The target is the [ribosomal protein bS18]-alanine N-acetyltransferase from Chloroflexota: MSMEIRRMTLEDLPAVIELDKLSFSLPWPERSFRFELTDNPASRCWVAEMDGRIVGMLVAWMLVDEAHIATLATHPDHRRQGIARKLLEHALRYMSREGAISSFLEVRESNAAAREMYRKFGYEETGRRKRYYKDTGEDAILMTLNGLDRYNT

The starting design is a helical minibinder of 69 residues: SFLERAIEALERDPSPEGREKREILEEVRDAISRGEFARGGWQAWFAELLSANPEGARVIADAQELLRQ

Structure prediction before any mutation:
């Protein structure tokens, strides 16, 4: 069965909330996801759907010329199938067409797989926030991708 | 960054509405420097703040419009 990447809707919220709980030790409350879908004008939200099931999601903020990746998750049973990469590529291409020229994100220092994936997209480590994640006291690595207008060739 | 640019631009707006928007964004900036996030990313914290405050929902849209000028 093929995978489809599409805009997130309110009907997706139960599955997205469950995916978030499975993926992160500090999951977002339902109200935060609802705000992204109903009230945040900067929000750009996608899901990856496979066989009628939500297997990944991405929430980003498009702020003038900046694309901020707020969260990106893949269902644990579907990892290493390129879902996160496809979601991120889709989102960056979309926001580049809207005028984004740079992208920013934070990632746990210990998340080597995510950091490597972002590096392959061209993100560079541009900063660190000490003790950023309250659950572990872990640092966040700040990563920046410049030159997003290249997706508008 | 967007946050810093928006705060700077709003320094030139003397209206009560401009001051309120600036104060909300400054609170976000200050929270970032204090590291007071439940989950990584100032974006998640900012969304939580705005979702609890209906007037706050316009802050992002208004700041984006101001910076497009």
């Amino acid at each position: 069965m093929s995978m489809e990447i599409r805009r997130m809707t309110l009907e997706d919220l139960p599955a997205v909330i469950e995916l978030d709980k499975l993926s992160f030790s500090l999951p977002w409350p339902e109200r935060s996801f609802r705000f992204e879908l109903t009230d945040n004008p900067a929000s750009r939200c996608w899901v990856a759907e496979m066989d009628g099931r939500i297997v990944g999601m991405l929430v980003a903020w498009m702020l003038v010329d900046e694309a901020h990746i707020a969260t990106l998750a893949t269902h644990p049973d579907h990892r290493r199938q390129g879902i996160a990469r496809k979601l991120l590529e889709h989102a960056l291409r979309y926001m580049s067409r809207e005028g984004a020229i740079s992208s920013f994100l934070e990632v746990r220092e210990s998340n080597a797989a995510a950091r490597e994936m972002y590096r392959k997209f061209g993100y560079e480590e541009t900063g660190r926030r000490k003790r950023y994640y309250k659950d572990t006291g872990e640092d966040a690595i700040l990563m920046t991708l410049n030159g997003l207008d290249r997706y508008n060739t | 960054s967007f946050l810093e640019r928006a705060i700077e631009a709003l320094e030139r707006d003397p209206s009560p509405e401009g001051r309120e928007k600036r104060e909300i964004l400054e609170e976000v900036r200050d929270a970032i420097s204090r590291g007071e996030f439940a989950r990584g990313g100032w974006q998640a914290w900012f969304a939580e703040l705005l979702s609890a405050n209906p007037e706050g929902a316009r802050v992002i849209a208004d700041a984006q419009e101001l910076l497009r000028q």

The site offers a hydrophobic surface, including target Trp28, Phe35, Trp61, Leu63 and Val64, and a loop carrying target Tyr132. It also has charged residues, among them target Asp20, Arg31, Asp65, Glu66, Glu106 and Arg129. All structures and binding outcomes here come from computation, and none from experiment.

Mutations are always in the binder. Each candidate is made from and compared with the baseline, the best design so far, which at first is the starting design.

## Candidate 1

What happens with tryptophan in place of Phe2, alanine in place of Gly41 and histidine in place of Ala57? Predicted affinity falls sharply. In the baseline, Phe2 of the first helix rests on target Leu63 and Val64, while the other positions only graze the target. The candidate has no reliable pose, so the harm cannot be traced to one mutation.

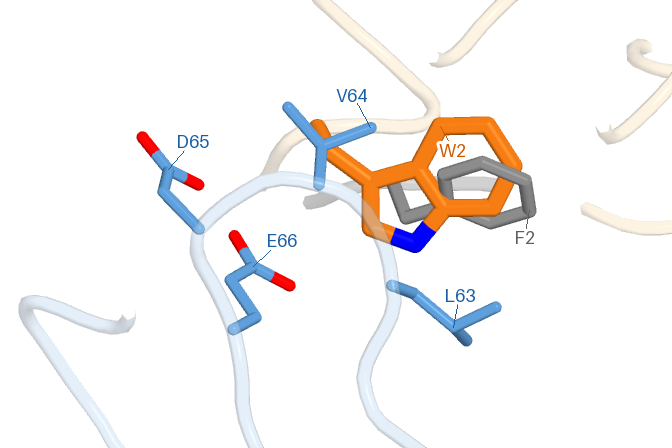
Tryptophan (new, orange) in place of Phe2 (old, gray), with target Leu63, Val64 and Glu66 in blue. Each close-up shows one of several predicted models, with close polar atoms joined by dashes; the description keeps to bonds found in a majority of the models.

## Candidate 2

How does the binder fare with glutamate in place of Phe2 and phenylalanine in place of Leu50? It is far inferior by the score, and its placement becomes uncertain. Glutamate may be repelled by target Asp65 and Glu66, while a ring could crowd target Phe35, which Leu50 contacts from the third helix.

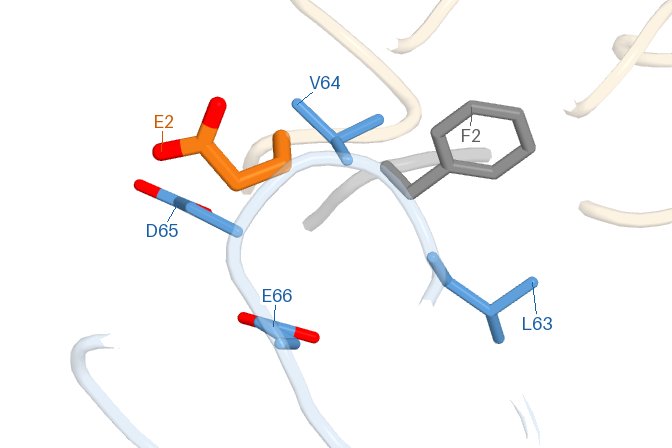
Glutamate in place of Phe2, with target Leu63, Val64, Asp65 and Glu66.

## Candidate 3

What about leucine in place of Phe2 and tyrosine in place of Glu48? The pair is predicted to be very damaging, and no dependable pose emerges. Leucine stays hydrophobic but lacks the ring, and tyrosine cannot reproduce the salt bridge from Glu48 to target Arg31. Either loss could matter.

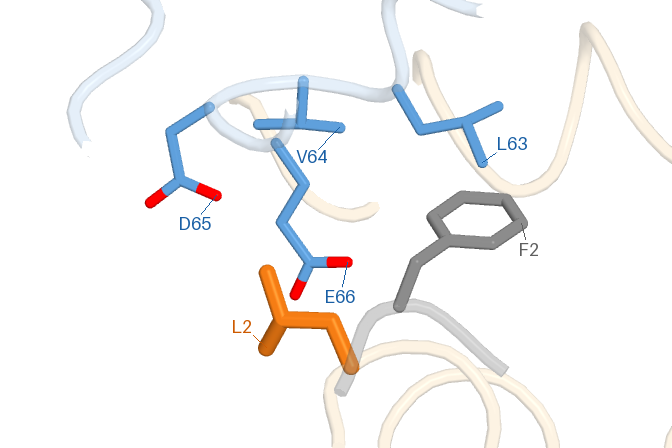
Leucine in place of Phe2, overlaid on the baseline pose, with target Leu63 and Val64.

## Candidate 4

What follows from lysine in place of Phe37 and leucine in place of Gly41? These loop mutations are predicted to weaken binding greatly. Phe37 lies against target Tyr132, which Gly41 just brushes. Losing an aromatic contact or glycine's flexibility might disturb the loop, though the candidate is not placed well enough to tell.

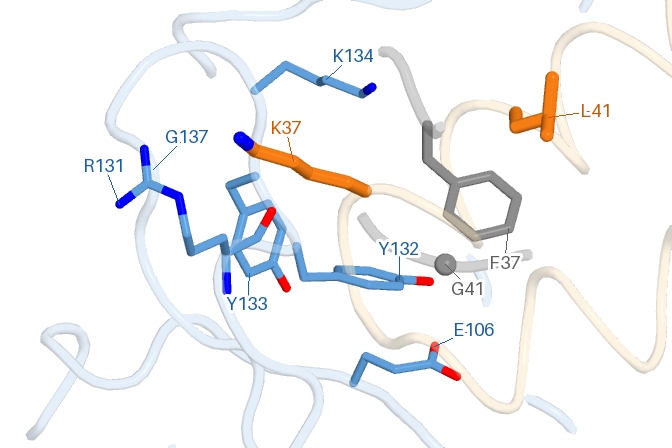
Lysine in place of Phe37 and leucine in place of Gly41, overlaid on the baseline pose, with target Tyr132, Tyr133 and Lys134.

## Candidate 5

What does leucine in place of Phe46 do? Predicted affinity falls. Phe46, in the third helix, meets the ring of target Trp61. A smaller side chain may leave that surface poorly covered in this baseline, but there is no trustworthy pose to confirm it.

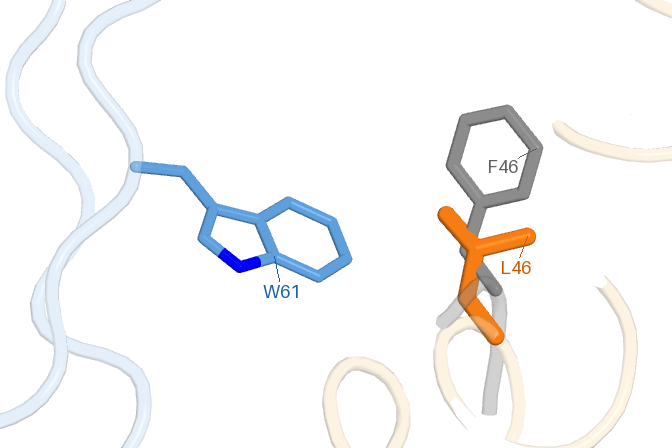
Leucine in place of Phe46, with target Trp61.

## Candidate 6

And glutamine in place of Phe46, together with valine in place of Ala47? This is predicted to impair binding, and the pose is unresolved. Glutamine puts a polar group where a ring met target Trp61. Valine, branched and less suited to helices, may fit poorly where alanine touches target Phe35.

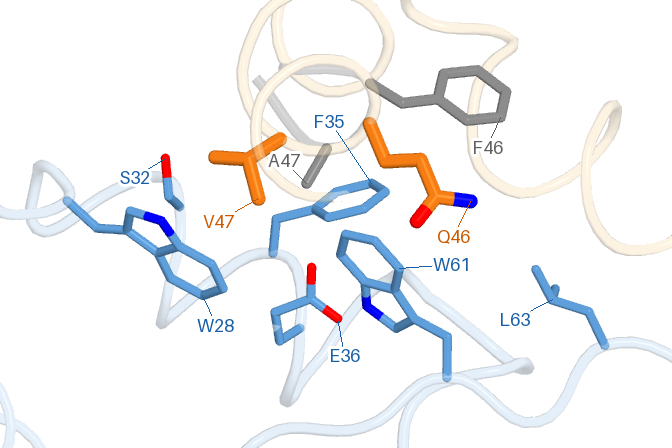
Glutamine in place of Phe46 and valine in place of Ala47, with target Trp28, Phe35 and Trp61.

## Candidate 7

What comes of methionine in place of Phe46 and arginine in place of Leu50? Predicted affinity falls steeply, with no settled binding mode. The original residues cover target Trp61 and Phe35. Burying a charge there could be costly, although arginine's effect cannot be separated from methionine's.

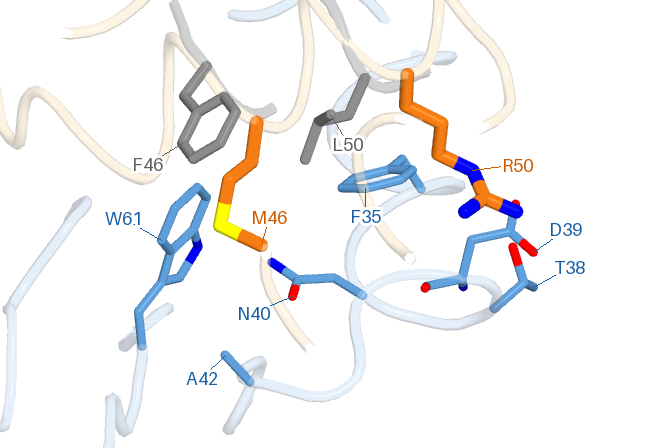
Methionine in place of Phe46 and arginine in place of Leu50, overlaid on the baseline pose, with target Phe35 and Trp61.

## Candidate 8

What happens with lysine in place of Gln43, leucine in place of Phe46 and phenylalanine in place of Ile60? The combination is predicted to strengthen binding greatly and becomes the baseline.

Lys43 keeps glutamine's contacts with target Trp61 and Ala70, reaches target His68 and forms a salt bridge with target Glu106. Lysine seems well suited, with a nonpolar stem for packing and a charged tip. In the fourth helix, Phe60 stays on target Trp61 and trades target Pro41 for Leu63. Binder Ile32, Ser33 and Gly35 gain backbone hydrogen bonds to target Arg129, while binder Trp42 leaves target Trp61 and binder Gln64 leaves target Val64.

Leu46, unfavorable alone, still touches target Trp61. Perhaps the new ring at 60 compensates for the one removed at 46, but no single mutation can take the credit.

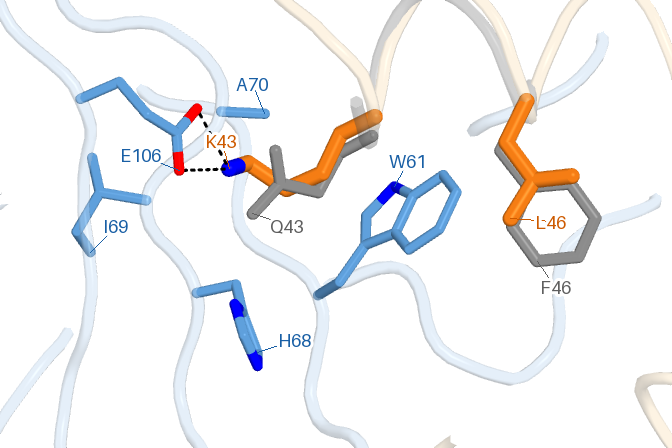
Lysine in place of Gln43 and leucine in place of Phe46, with target Trp61, His68, Ala70 and Glu106.

## Candidate 9

How do tyrosine in place of Phe2 and arginine in place of Phe37 fare? The candidate is far inferior by the score and cannot be positioned reliably. Tyrosine adds a hydroxyl to the ring beside target Leu63 and Val64, and arginine removes the aromatic partner of target Tyr132. Either could spoil nonpolar packing.

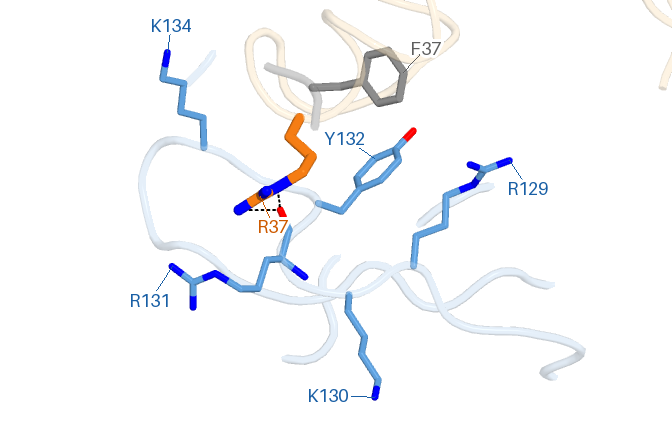
Arginine in place of Phe37, with target Arg129, Tyr132 and Lys134.

## Candidate 10

What about leucine in place of Phe37? Predicted affinity falls sharply. Leucine still touches target Tyr132, but the main-chain hydrogen bonds to target Tyr132 and Lys134 disappear, as do the nearby backbone bonds to target Arg129. The ring probably holds this stretch of binder in register in a way that hydrophobicity alone cannot.

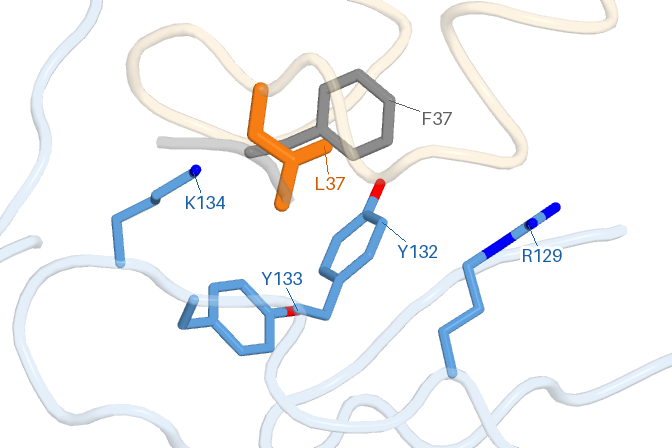
Leucine in place of Phe37, with target Arg129, Tyr132 and Lys134.

## Candidate 11

What is the effect of tyrosine in place of Arg5? It is predicted to be severely damaging, and leaves the pose in doubt. From the first helix, Arg5 forms salt bridges with target Asp65 and Glu66. Neutral tyrosine cannot, which suggests that this acidic patch needs a positive partner.

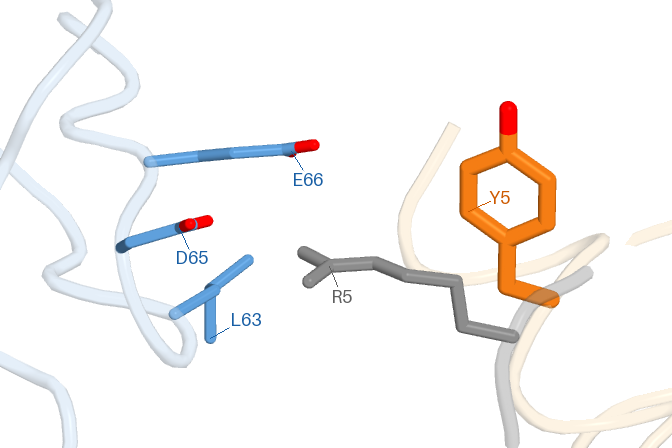
Tyrosine in place of Arg5, with target Leu63, Asp65 and Glu66.

## Candidate 12

How does the binder respond to tyrosine in place of Phe2, glutamine in place of Glu48 and threonine in place of Ser51? Together they are predicted to impair binding greatly, and no convincing complex results. Each looks conservative, yet they add a hydroxyl near target Leu63, remove the charge paired with target Arg31 and add a branch near target Phe35. Their separate effects are unknown.

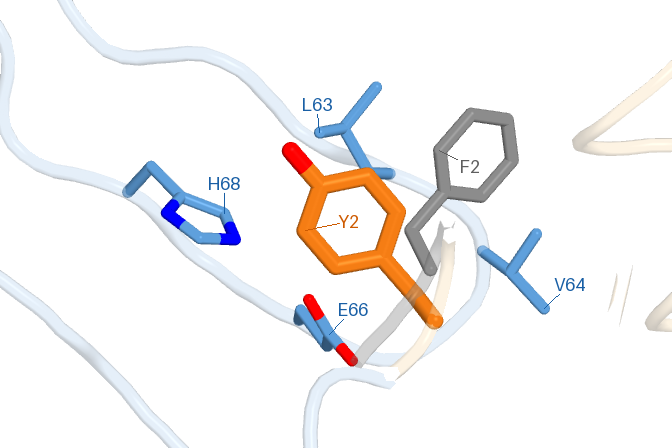
Tyrosine in place of Phe2, overlaid on the baseline pose, with target Leu63, Val64 and Glu66.

## Candidate 13

What does arginine in place of Ser33 do? It is predicted to be tolerated, without a gain, so the baseline stays. This second-helix position loses its backbone hydrogen bond to target Arg129, and binder Phe2, Gly35 and Phe37 also lose backbone bonds. New packing against target Arg31, Pro41 and Trp61 may offset that.

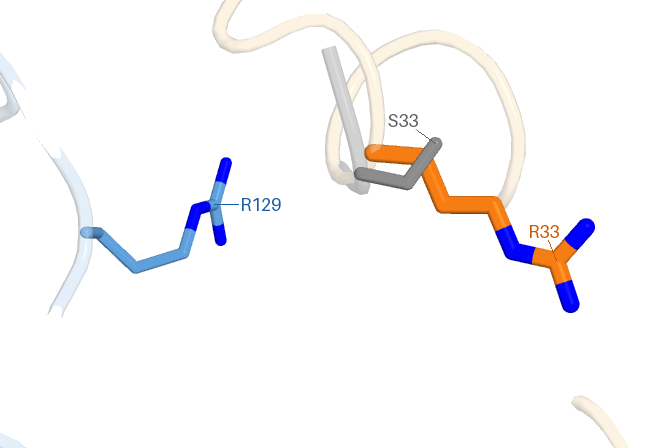
Arginine in place of Ser33, with target Arg129.

## Candidate 14

And aspartate in place of Gly41? This is predicted to weaken binding greatly. Aspartate only skims target Tyr132 and Tyr133, so direct contacts explain little. Binder Ile32, Ser33 and Gly35 all lose their bonds to target Arg129, however, hinting that the loop's shape depends on glycine.

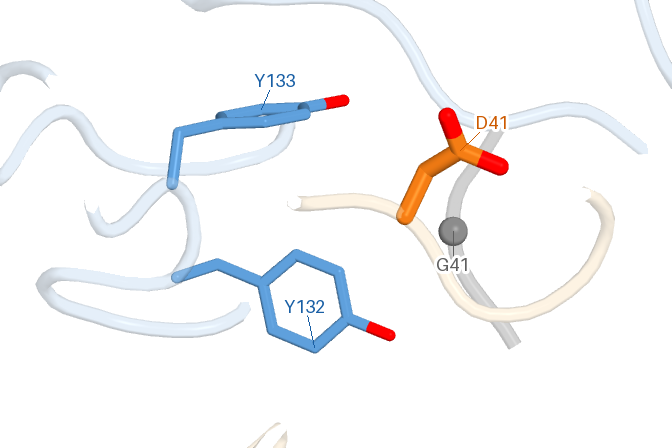
Aspartate in place of Gly41, with target Tyr132 and Tyr133.

## Candidate 15

What follows from methionine in place of Ile32? Predicted affinity falls. The position keeps its backbone bond to target Arg129, while those from binder Ser33 to target Arg129 and binder Phe2 to target Glu66 vanish. Candidate 13 loses these without penalty, so the cause is unclear.

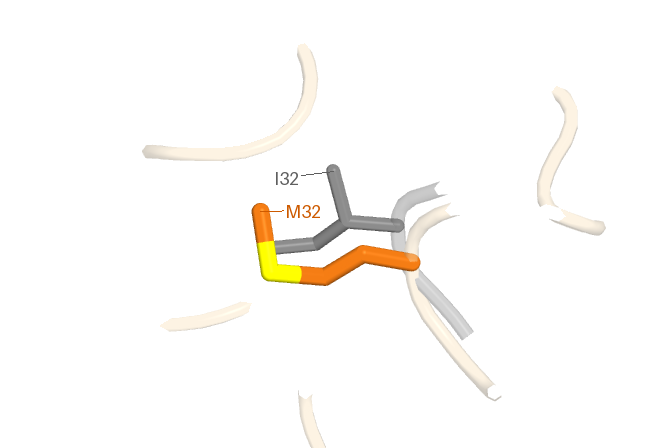
Methionine in place of Ile32, with no target residue near enough to draw.

## Candidate 16

What comes of arginine in place of Glu23 and methionine in place of Leu50? The candidate is superior by the score, and both mutations join the baseline. Met50 keeps leucine's contact with target Phe35 and also reaches target Trp61, as a longer, flexible side chain can. Position 23, in the second helix, has no lasting target contact before or after, so methionine is the more visible explanation, though it is not tested alone.

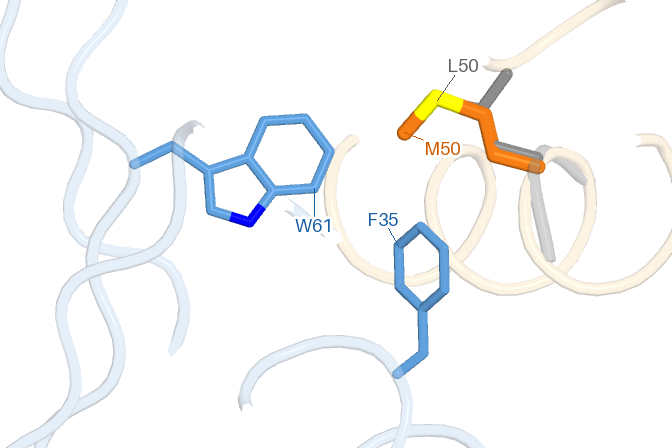
Methionine in place of Leu50, with target Phe35 and Trp61.

## Candidate 17

How does leucine in place of Gln64 fare? It is predicted to improve binding and is carried forward. Glutamine, in the fourth helix, touches target Leu63, whereas leucine also covers target Pro41 and Ala42. A nonpolar side chain probably suits this patch better than an amide. Binder Phe60 now meets target Ala42 too, although binder Arg68 comes near the similarly charged target Arg44.

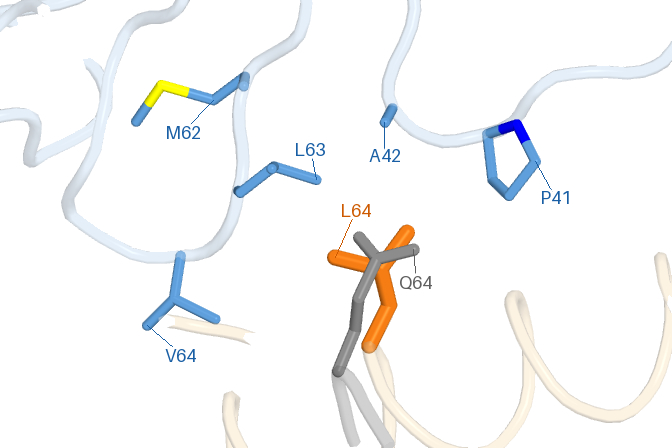
Leucine in place of Gln64, with target Pro41, Ala42 and Leu63.

## Candidate 18

What about tryptophan in place of Ala38 and asparagine in place of Lys43? The result is inferior by the score. Asparagine retains target Trp61 and Ala70 but loses target His68 and the salt bridge to target Glu106. Loop position 38 hardly reaches the target in either form. The lost bridge is a plausible cause, but some backbone bonds to target Arg129 and Trp28 also go, and tryptophan may contribute.

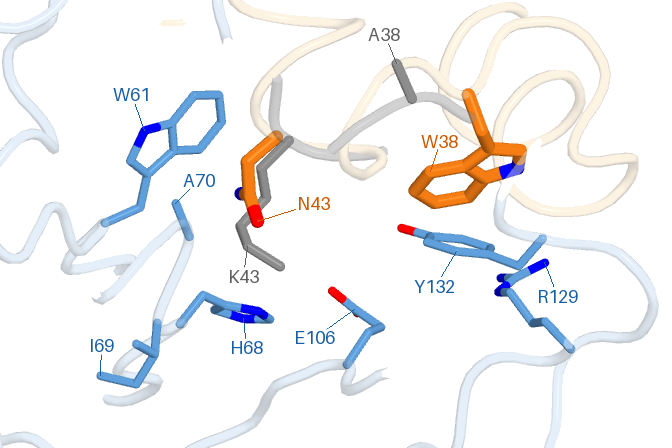
Tryptophan in place of Ala38 and asparagine in place of Lys43, with target Trp61, His68, Glu106 and Tyr132.

## Candidate 19

What happens with arginine in place of Glu11, lysine in place of Arg12 and alanine in place of Ser33? Predicted affinity is essentially unchanged, and the baseline is kept. The first-helix positions 11 and 12 make no persistent target contact. Ala33 preserves the bond to target Arg129, which uses the backbone and so should not need serine's hydroxyl.

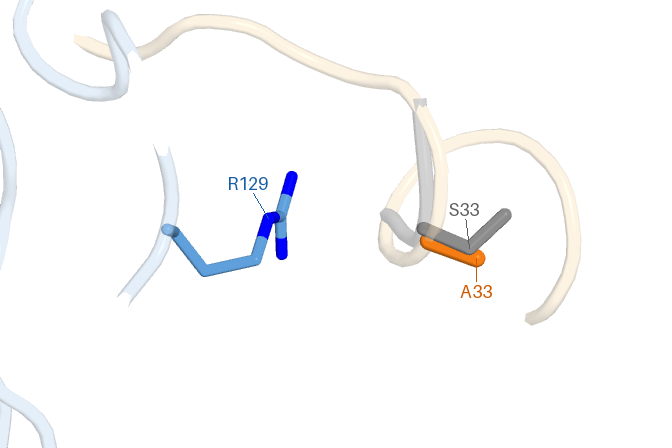
Alanine in place of Ser33, with target Arg129.

## What this target wants

The best design is candidate 17, far superior to the start by the score, carrying Arg23, Lys43, Leu46, Met50, Phe60 and Leu64: SFLERAIEALERDPSPEGREKRRILEEVRDAISRGEFARGGWKAWLAELMSANPEGARVFADALELLRQ

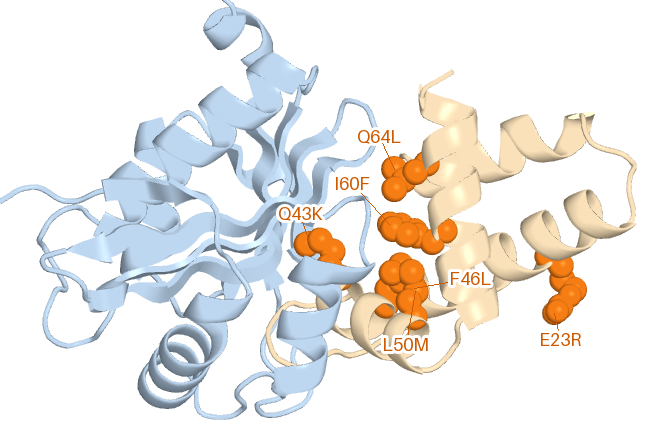
The final complex, with the target pale blue, the binder pale orange and side chains that differ from the start as orange spheres.

The predictions favor broad hydrophobic coverage from the third and fourth helices. Binder Leu46, Ala47, Met50 and Phe60 gather around target Trp61, with Ala47 and Met50 also on target Phe35, and binder Leu64 extends the patch to target Pro41, Ala42 and Leu63. Leucine at 46 is predicted to be advantageous only as part of the combination with Lys43 and Phe60.

Around that core, they favor complementary charges: binder Arg5 with target Asp65 and Glu66, binder Lys43 with target Glu106, and binder Glu48 with target Arg31. Binder Arg39 pairs with target Asp20, though it is never varied. Beside target Tyr132, the binder's loop does best with phenylalanine at 37 and glycine at 41.

The clearest things to avoid, judging by single mutations, are tyrosine at 5, leucine at 37, aspartate at 41 and, less severely, methionine at 32. Binder Phe2 and Glu48 also seem worth keeping, although they are only ever changed alongside other residues. Position 33 accepts quite different side chains with little predicted effect.